# A nanobody against a nuclear transport factor 2 family protein

A lone histidine sits at one side of this binding site, on a run of β-strands otherwise rich in acidic side chains and glutamines. The target is a nuclear transport factor 2 family protein from Alphaproteobacteria, possibly a single domain of it, and the binder is a 117-residue nanobody. All structures and binding effects described here were computed, and only experiments could confirm them.

Target sequence: MIIEEIRAAIAAKSSALVRRSADDLAALIHPDFLLVTAGGKALTKADYIDVAVRGKFVYHDQQVRELEVRLFGTTAVANMLQDDQYTIEGREVAETFYGLSIFTYVDGRWLWAASQTMLPKSP

Starting nanobody: QVQLVESGGGLVQAGGSLRLSCAASGITVSTNSMAWYRQDPGKQRALVARIFRSGTLKYDDSVKGRFTISRDNAKNTVHLQMNSLKPEDTAVYYCNARSFREKKKYWGQGTQVTVSS

Numbering runs sequentially along each chain and follows no antibody scheme. In the starting model, the nanobody's CDR2 loop lay against the target's histidine, H60, and reached the acids D61, D83 and E92. CDR3 covered target D83, Q85 and A94, while CDR1 offered a hydrogen bond to Q85. In each round, a script made replacements in the best design so far, and the variant was compared with that design.

## Round 1: S54F, R98F and F100S

In CDR2, S54 hydrogen-bonded to the target's H60 backbone and to D61. In CDR3, R98 rested on target A94, and F100 on D83, Q85 and A94. With these replaced by phenylalanine, phenylalanine and serine, the nanobody was predicted to bind far worse. No reliable pose emerged. Losing a hydroxyl at one position and a broad packing surface at another could both have contributed.

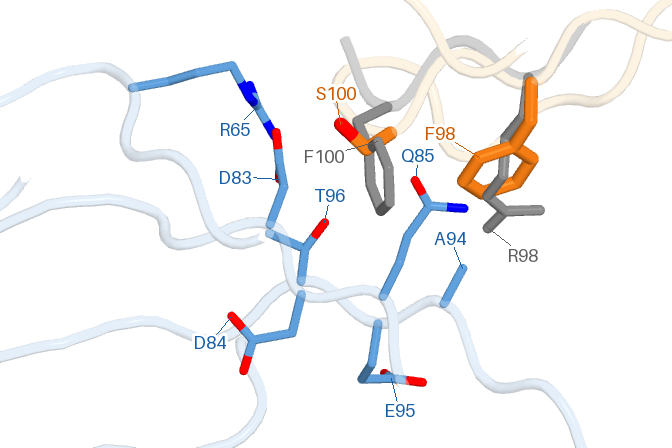
F100S and R98F laid onto the earlier pose near target D83, Q85 and A94, with old side chains gray, new ones orange and target residues blue. These views use one predicted model apiece and draw its polar contacts as dashes; the text counts only contacts that most of the models share.

## Round 2: K58T, R98V and F100S

K58, in CDR2, lay against target E92, while R98 and F100 shared target A94. Shortening all three was expected to hurt greatly, and the complex could not be modelled with confidence. The smaller side chains may have left too little surface against the strands.

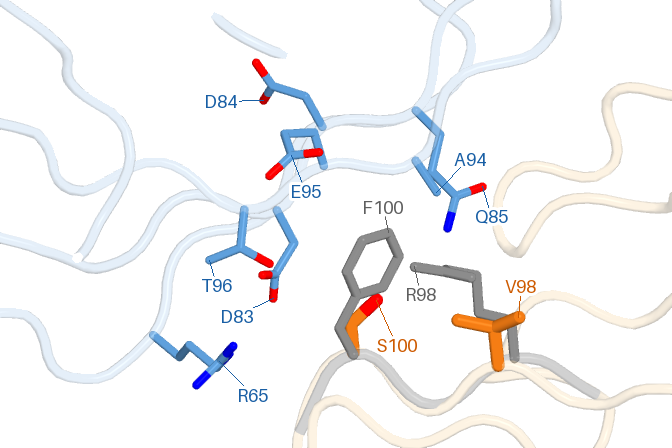
F100S and R98V near target D83, Q85 and A94.

## Round 3: R53L

R53, in CDR2, formed salt bridges with target D61 and D83 and leaned on Q63. Leucine in its place gave a variant predicted to bind far worse, with no dependable pose. This single replacement showed that the position mattered. Leucine can pack, but it has neither charge nor hydrogen-bond donors to offer a pair of carboxylates, which is the likely explanation.

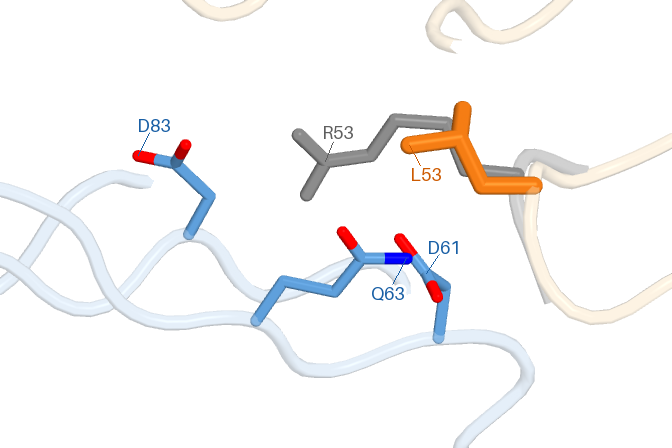
R53L laid onto the earlier pose beside target D61, Q63 and D83.

## Round 4: R53H, T56S and F100Y

Besides replacing R53 at the target's aspartates, this round trimmed T56, a CDR2 residue bonded to the target's H60 backbone, and added a hydroxyl to the F100 ring over Q85. The combination was expected to hurt badly, and its placement was uncertain. Histidine is shorter than arginine and mostly neutral, so the loss of R53 was a plausible cause, though not an isolated one.

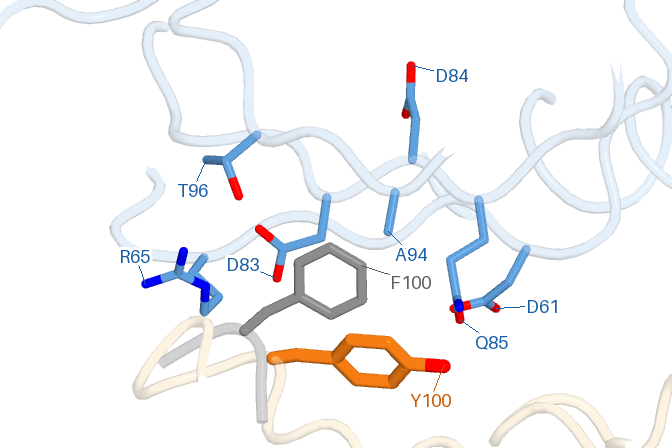
F100Y laid onto the earlier pose near target D83, Q85 and A94.

## Round 5: R50A, F52H and F100R

In CDR2, R50 paired with target E92, and F52 lay across H60, D61 and Q85. F100 touched Q85 too. Much worse binding was predicted when they became alanine, histidine and arginine. No convincing complex was found, perhaps because a salt bridge and both phenyl rings went at once.

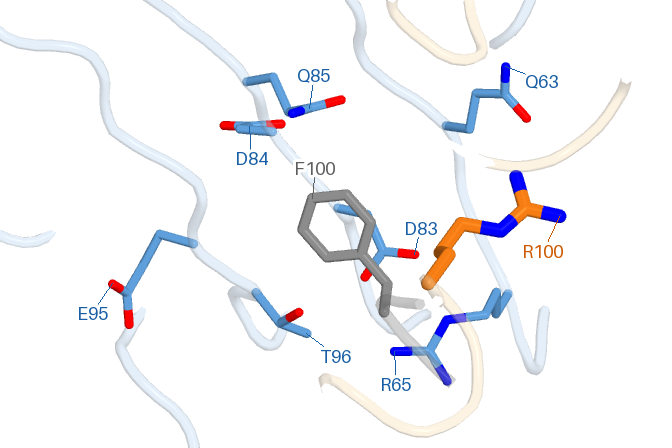
F100R laid onto the earlier pose near target R65, D83 and Q85.

## Round 6: R50N, R98V and F100T

These replacements removed the R50 salt bridge to target E92 and shortened the two CDR3 residues on target A94. They were expected to hurt severely, and the pose was unresolved. Asparagine cannot supply arginine's charge, and valine and threonine probably covered less of the target than their predecessors.

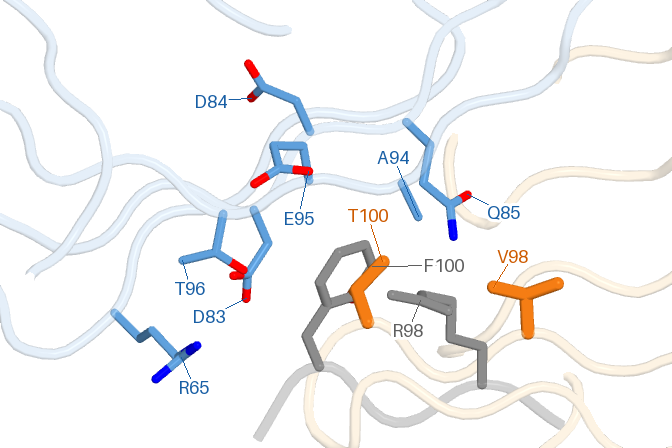
F100T and R98V near target D83, Q85 and A94.

## Round 7: K58R

K58 touched target E92 without forming a salt bridge. With arginine there, the nanobody was predicted to bind better. R58 kept the packing, formed a salt bridge with E92 and hydrogen-bonded to the backbone of target G90. Its broad guanidinium group could apparently engage two partners where lysine had engaged one. The variant became the best design so far.

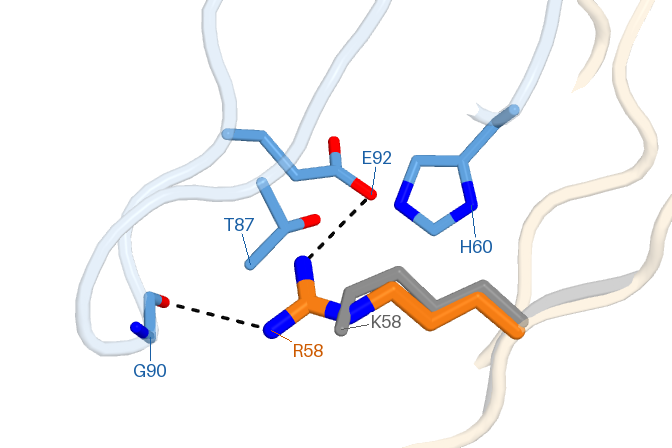
K58R among target H60, T87, G90 and E92.

## Round 8: R50K, T56N and F100R

R50 was paired with target E92, T56 was bonded to the H60 backbone, and F100 covered D83, Q85 and A94. Replacing them with lysine, asparagine and arginine was expected to hurt heavily. No trustworthy pose remained to show why. Keeping a positive charge at position 50 was not enough in this combination.

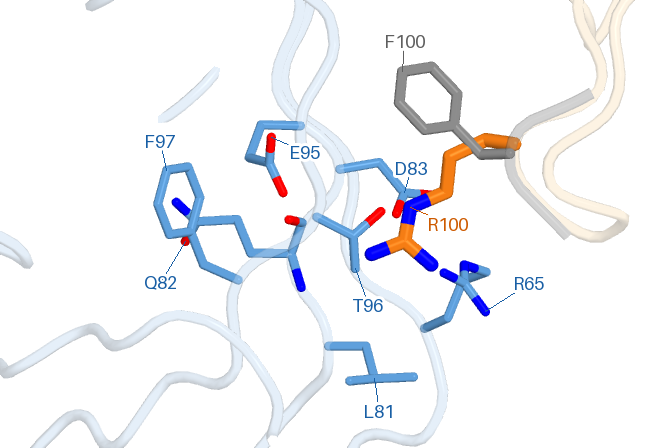
F100R laid onto the earlier pose near target R65, D83 and E95.

## Round 9: S54T, T56S and F100M

S54 and T56 both hydrogen-bonded to the target's H60 backbone, and S54 also used its own backbone to bond to D61. F100 lay on target D83, Q85 and A94. The variant carrying threonine, serine and methionine was predicted to bind far better and became the best design so far.

T54 kept the H60 backbone bond and still touched D61, though without the hydrogen bond to it. S56 bonded to H60 itself, and M100 extended the old ring's contacts to target E95. Elsewhere, R53 gained a hydrogen bond to target Q63 but lost its D83 salt bridge, and S33 lost its bond to Q85. R98 gained a hydrogen bond to target Q85 and a salt bridge with E92. Flexible methionine may have let the loops settle differently while the two hydroxyls held on, but the credit belonged to the three replacements together.

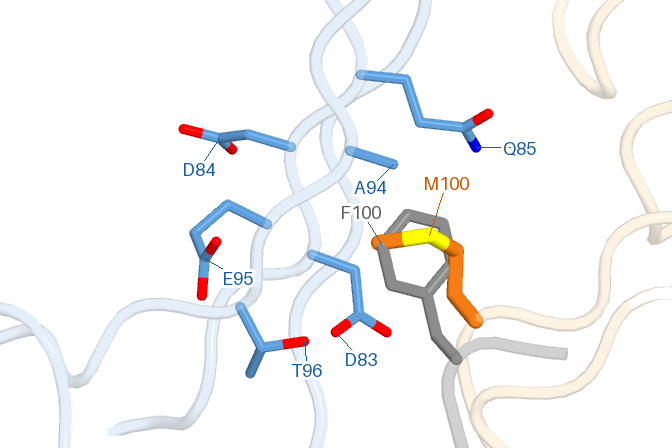
F100M against target D83, Q85, A94 and E95.

## Round 10: K103R

K103, in CDR3, had no lasting contact with the target. Arginine there was predicted to bind about equally well. It found no partner either, consistent with a position outside the interface, and was not kept.

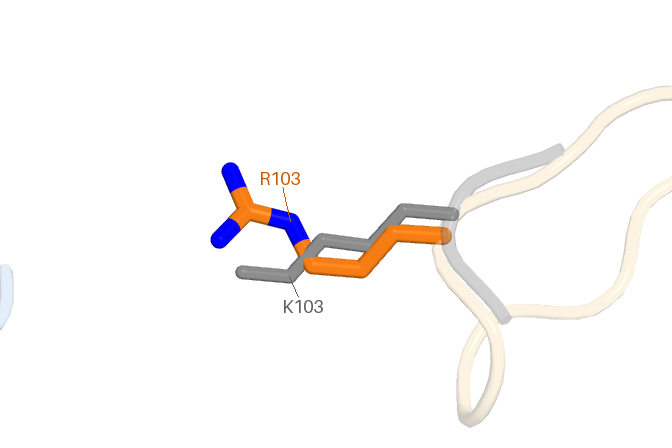
K103R, with no target residue close enough to be drawn.

## Round 11: F52T, R58N and M100Y

F52 lay on target H60 and Q85, R58 held G90 and E92, and M100 spanned D83, Q85, A94 and E95. Replacing all three was expected to hurt greatly, and the nanobody could not be placed reliably. The smaller CDR2 residues may have lost packing, and tyrosine may have fitted poorly in methionine's space.

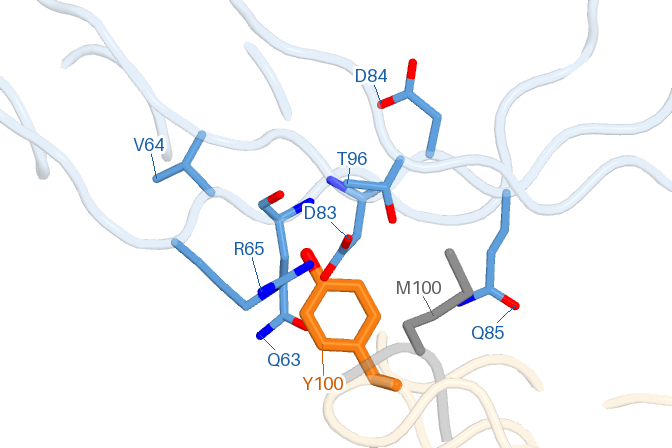
M100Y laid onto the earlier pose near target R65, D83 and Q85.

## Round 12: R50L, T54M and R58H

R50 and R58 both formed salt bridges with target E92, while T54 bonded to the H60 backbone. The variant with leucine, methionine and histidine was predicted to bind much worse. L50 still touched target E92, M54 touched D61, and H58 lay against T87. Both salt bridges and the backbone bonds to H60 and G90 made by these positions were gone. S33 regained its bond to target Q85, but that and the remaining packing apparently could not compensate.

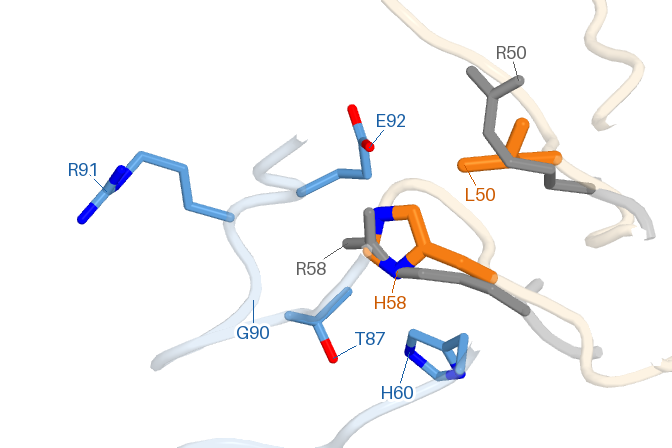
R58H and R50L near target H60, T87 and E92.

## Round 13: T31E

T31, in CDR1, made no steady contact with the target. Glutamate was expected neither to help nor to hurt. E31 also stayed clear, so its charge probably lay too far from the target's acids to matter. Threonine was retained.

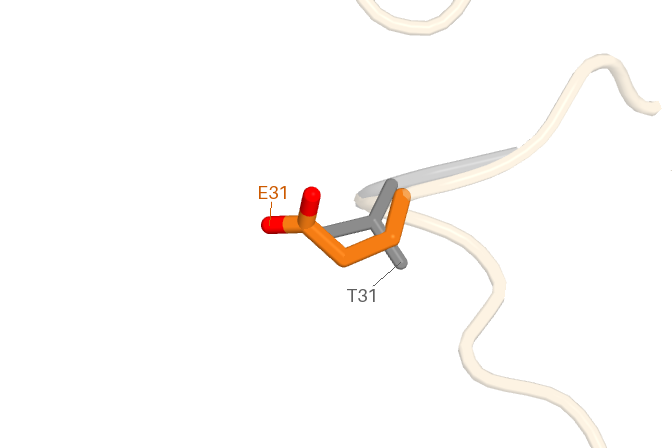
T31E, with no target residue near enough to appear.

## Round 14: S56T, R58K and M100L

S56 bonded to target H60, R58 to G90 and E92, and M100 covered the patch around Q85. Two of them returned to their starting identities, and the methionine became leucine. Far worse binding was predicted, with no secure pose. Each replacement was conservative, so fine differences in shape and hydrogen bonding seemed to matter, though the share of each was unknown.

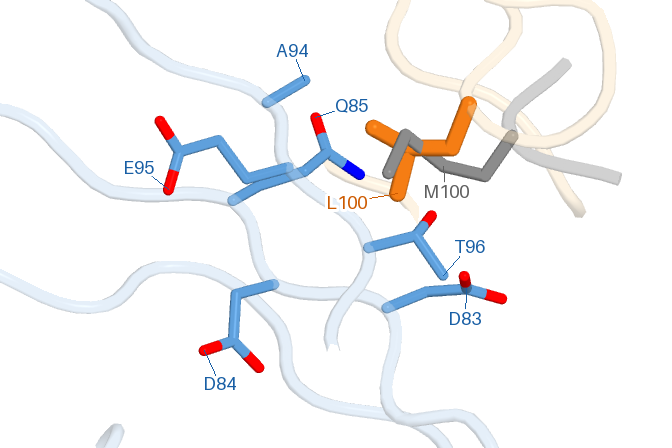
M100L near target D83, Q85, A94 and E95.

## Round 15: T54F

T54 bonded to the target's H60 backbone and rested on D61. Phenylalanine alone was expected to hurt severely, leaving no credible pose. Its ring cannot make that bond and may crowd the strand. This offered one explanation for rounds 1 and 12, which also put large nonpolar residues here.

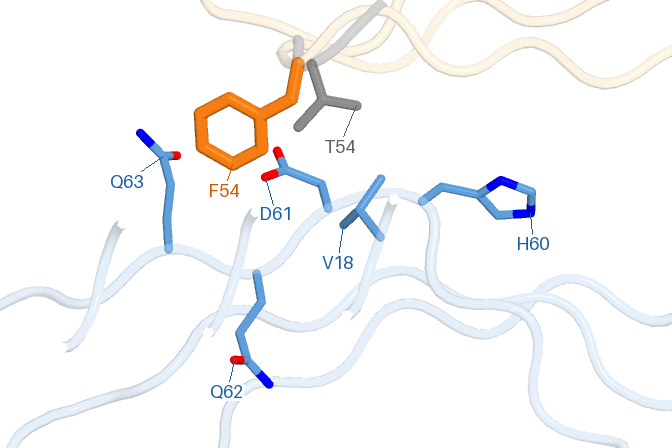
T54F laid onto the earlier pose near target V18, H60 and D61.

## Round 16: S33L, R53N and T54I

S33 only grazed target Q85, R53 held D61 and Q63, and T54 bonded to the H60 backbone. With leucine, asparagine and isoleucine, the nanobody was predicted to bind far worse, and its position was undetermined. Losing the charge at 53 and the hydroxyl at 54 were both likely causes, given the single replacements already tried there.

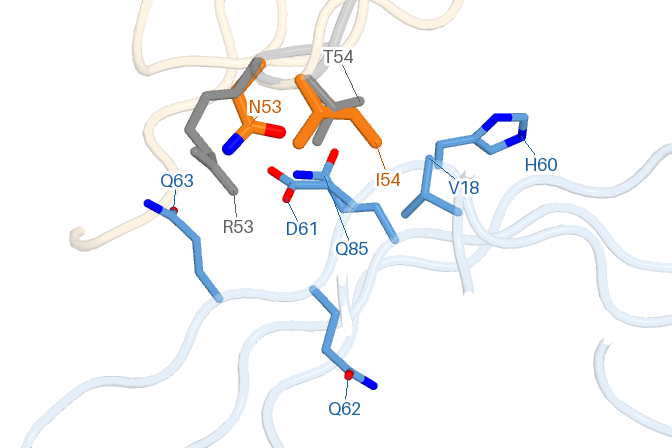
R53N and T54I laid onto the earlier pose near target H60, D61 and Q63.

## Round 17: S33A, R58I and K105D

S33 brushed target Q85, R58 held E92 and the G90 backbone, and K105, in CDR3, had no steady partner. Together, alanine, isoleucine and aspartate were expected to help, and the variant became the best design so far. A33 still only brushed Q85, and D105 stayed clear of the target. I58 gave up arginine's polar bonds but packed against both H60 and E92.

The contacts did not fully explain the gain. Isoleucine's branched side chain may have fitted well between the two target residues, with R50 and R98 still balancing the charge of E92, but the other replacements could have contributed.

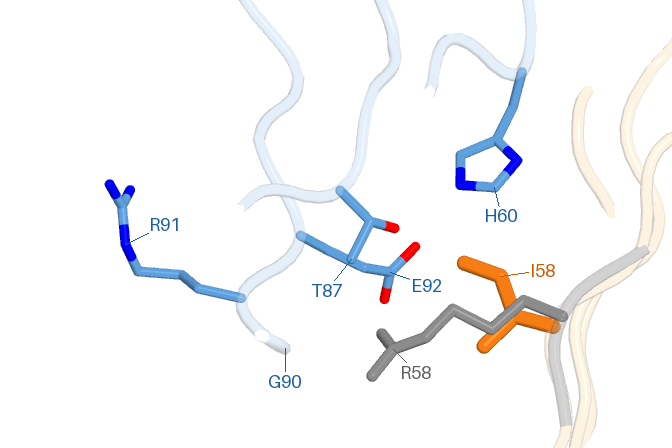
R58I near target H60, T87 and E92.

## Round 18: R98P

R98 hydrogen-bonded to target Q85, formed a salt bridge with E92 and lay on A94. Proline there was predicted to bind much worse. P98 kept no steady contact with the target. The loss of all three interactions was the likely cause, and proline may also have constrained the CDR3 backbone.

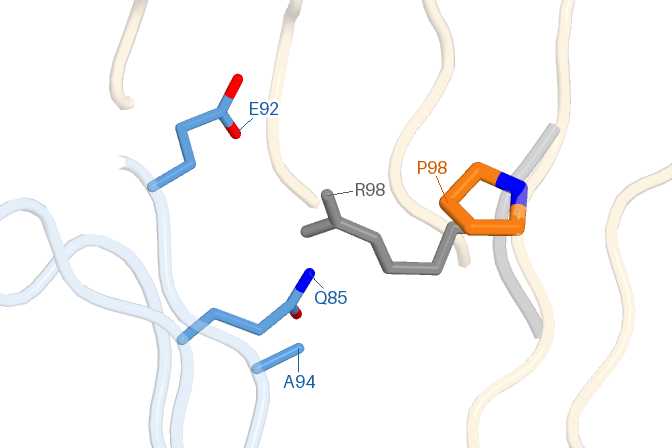
R98P near target Q85, E92 and A94.

## Round 19: T31E

In the best design so far, T31 just skimmed target Q63. Glutamate was again predicted to leave binding about the same. E31 made no steady contact, suggesting that the faint touch had counted for little, and the replacement was not kept.

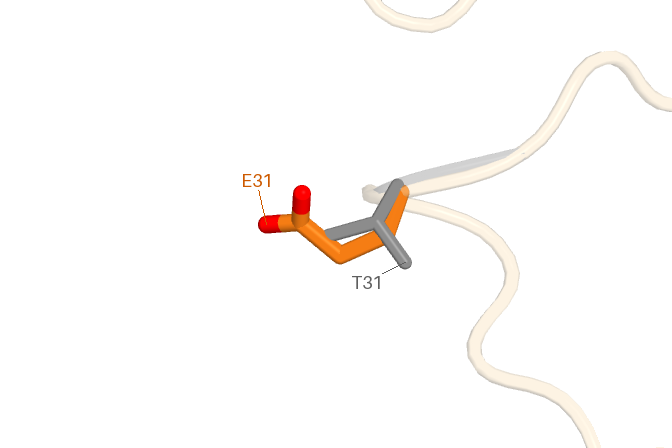
T31E, with no target residue within drawing range.

## The resulting design

The best design overall came from round 17. It differed from the start by S33A, S54T, T56S, K58I, F100M and K105D, and was predicted to bind far better, with a confidently modelled interface.

Final nanobody: QVQLVESGGGLVQAGGSLRLSCAASGITVSTNAMAWYRQDPGKQRALVARIFRTGSLIYDDSVKGRFTISRDNAKNTVHLQMNSLKPEDTAVYYCNARSMREKKDYWGQGTQVTVSS

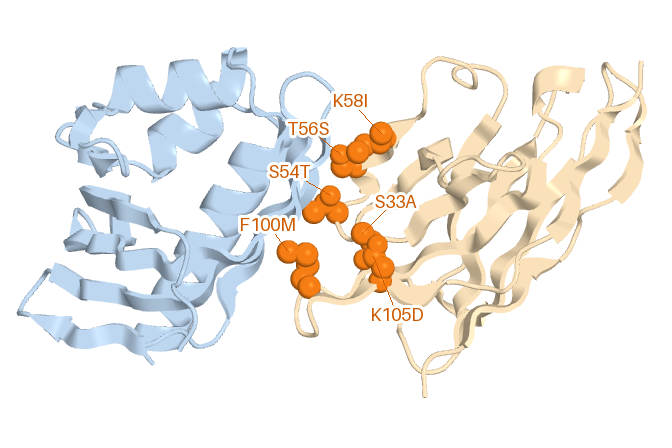
The whole final complex, with the target pale blue, the binder pale orange and the side chains that differ from the start as orange spheres.

## What this target wants from a binder

The predictions favored an interface carried by CDR2 and CDR3, with arginines facing the target's acids. Binder R53 served target D61 and Q63, while R98 served Q85, E92 and A94, and single replacements of either were expected to hurt greatly. R50 also paired with target E92, although it was only ever replaced alongside other residues.

Beside target H60, the models favored small hydroxyl-bearing side chains, T54 and S56, with F52 packed across H60 and Q85. Position 58 did not need a charge: arginine was preferred to lysine, but the best design used isoleucine against H60 and E92. Methionine at 100 covered target D83, Q85, A94 and E95, though its advantage was never isolated.

The predictions argued against bulky nonpolar residues at 54, against giving up the arginines at 53 and 98, and against stripping several polar contacts at once. The replacements tried at 31 and 103 made little difference. One possible weakness remained untested: binder R101 lay against target R65, bringing two positive charges together.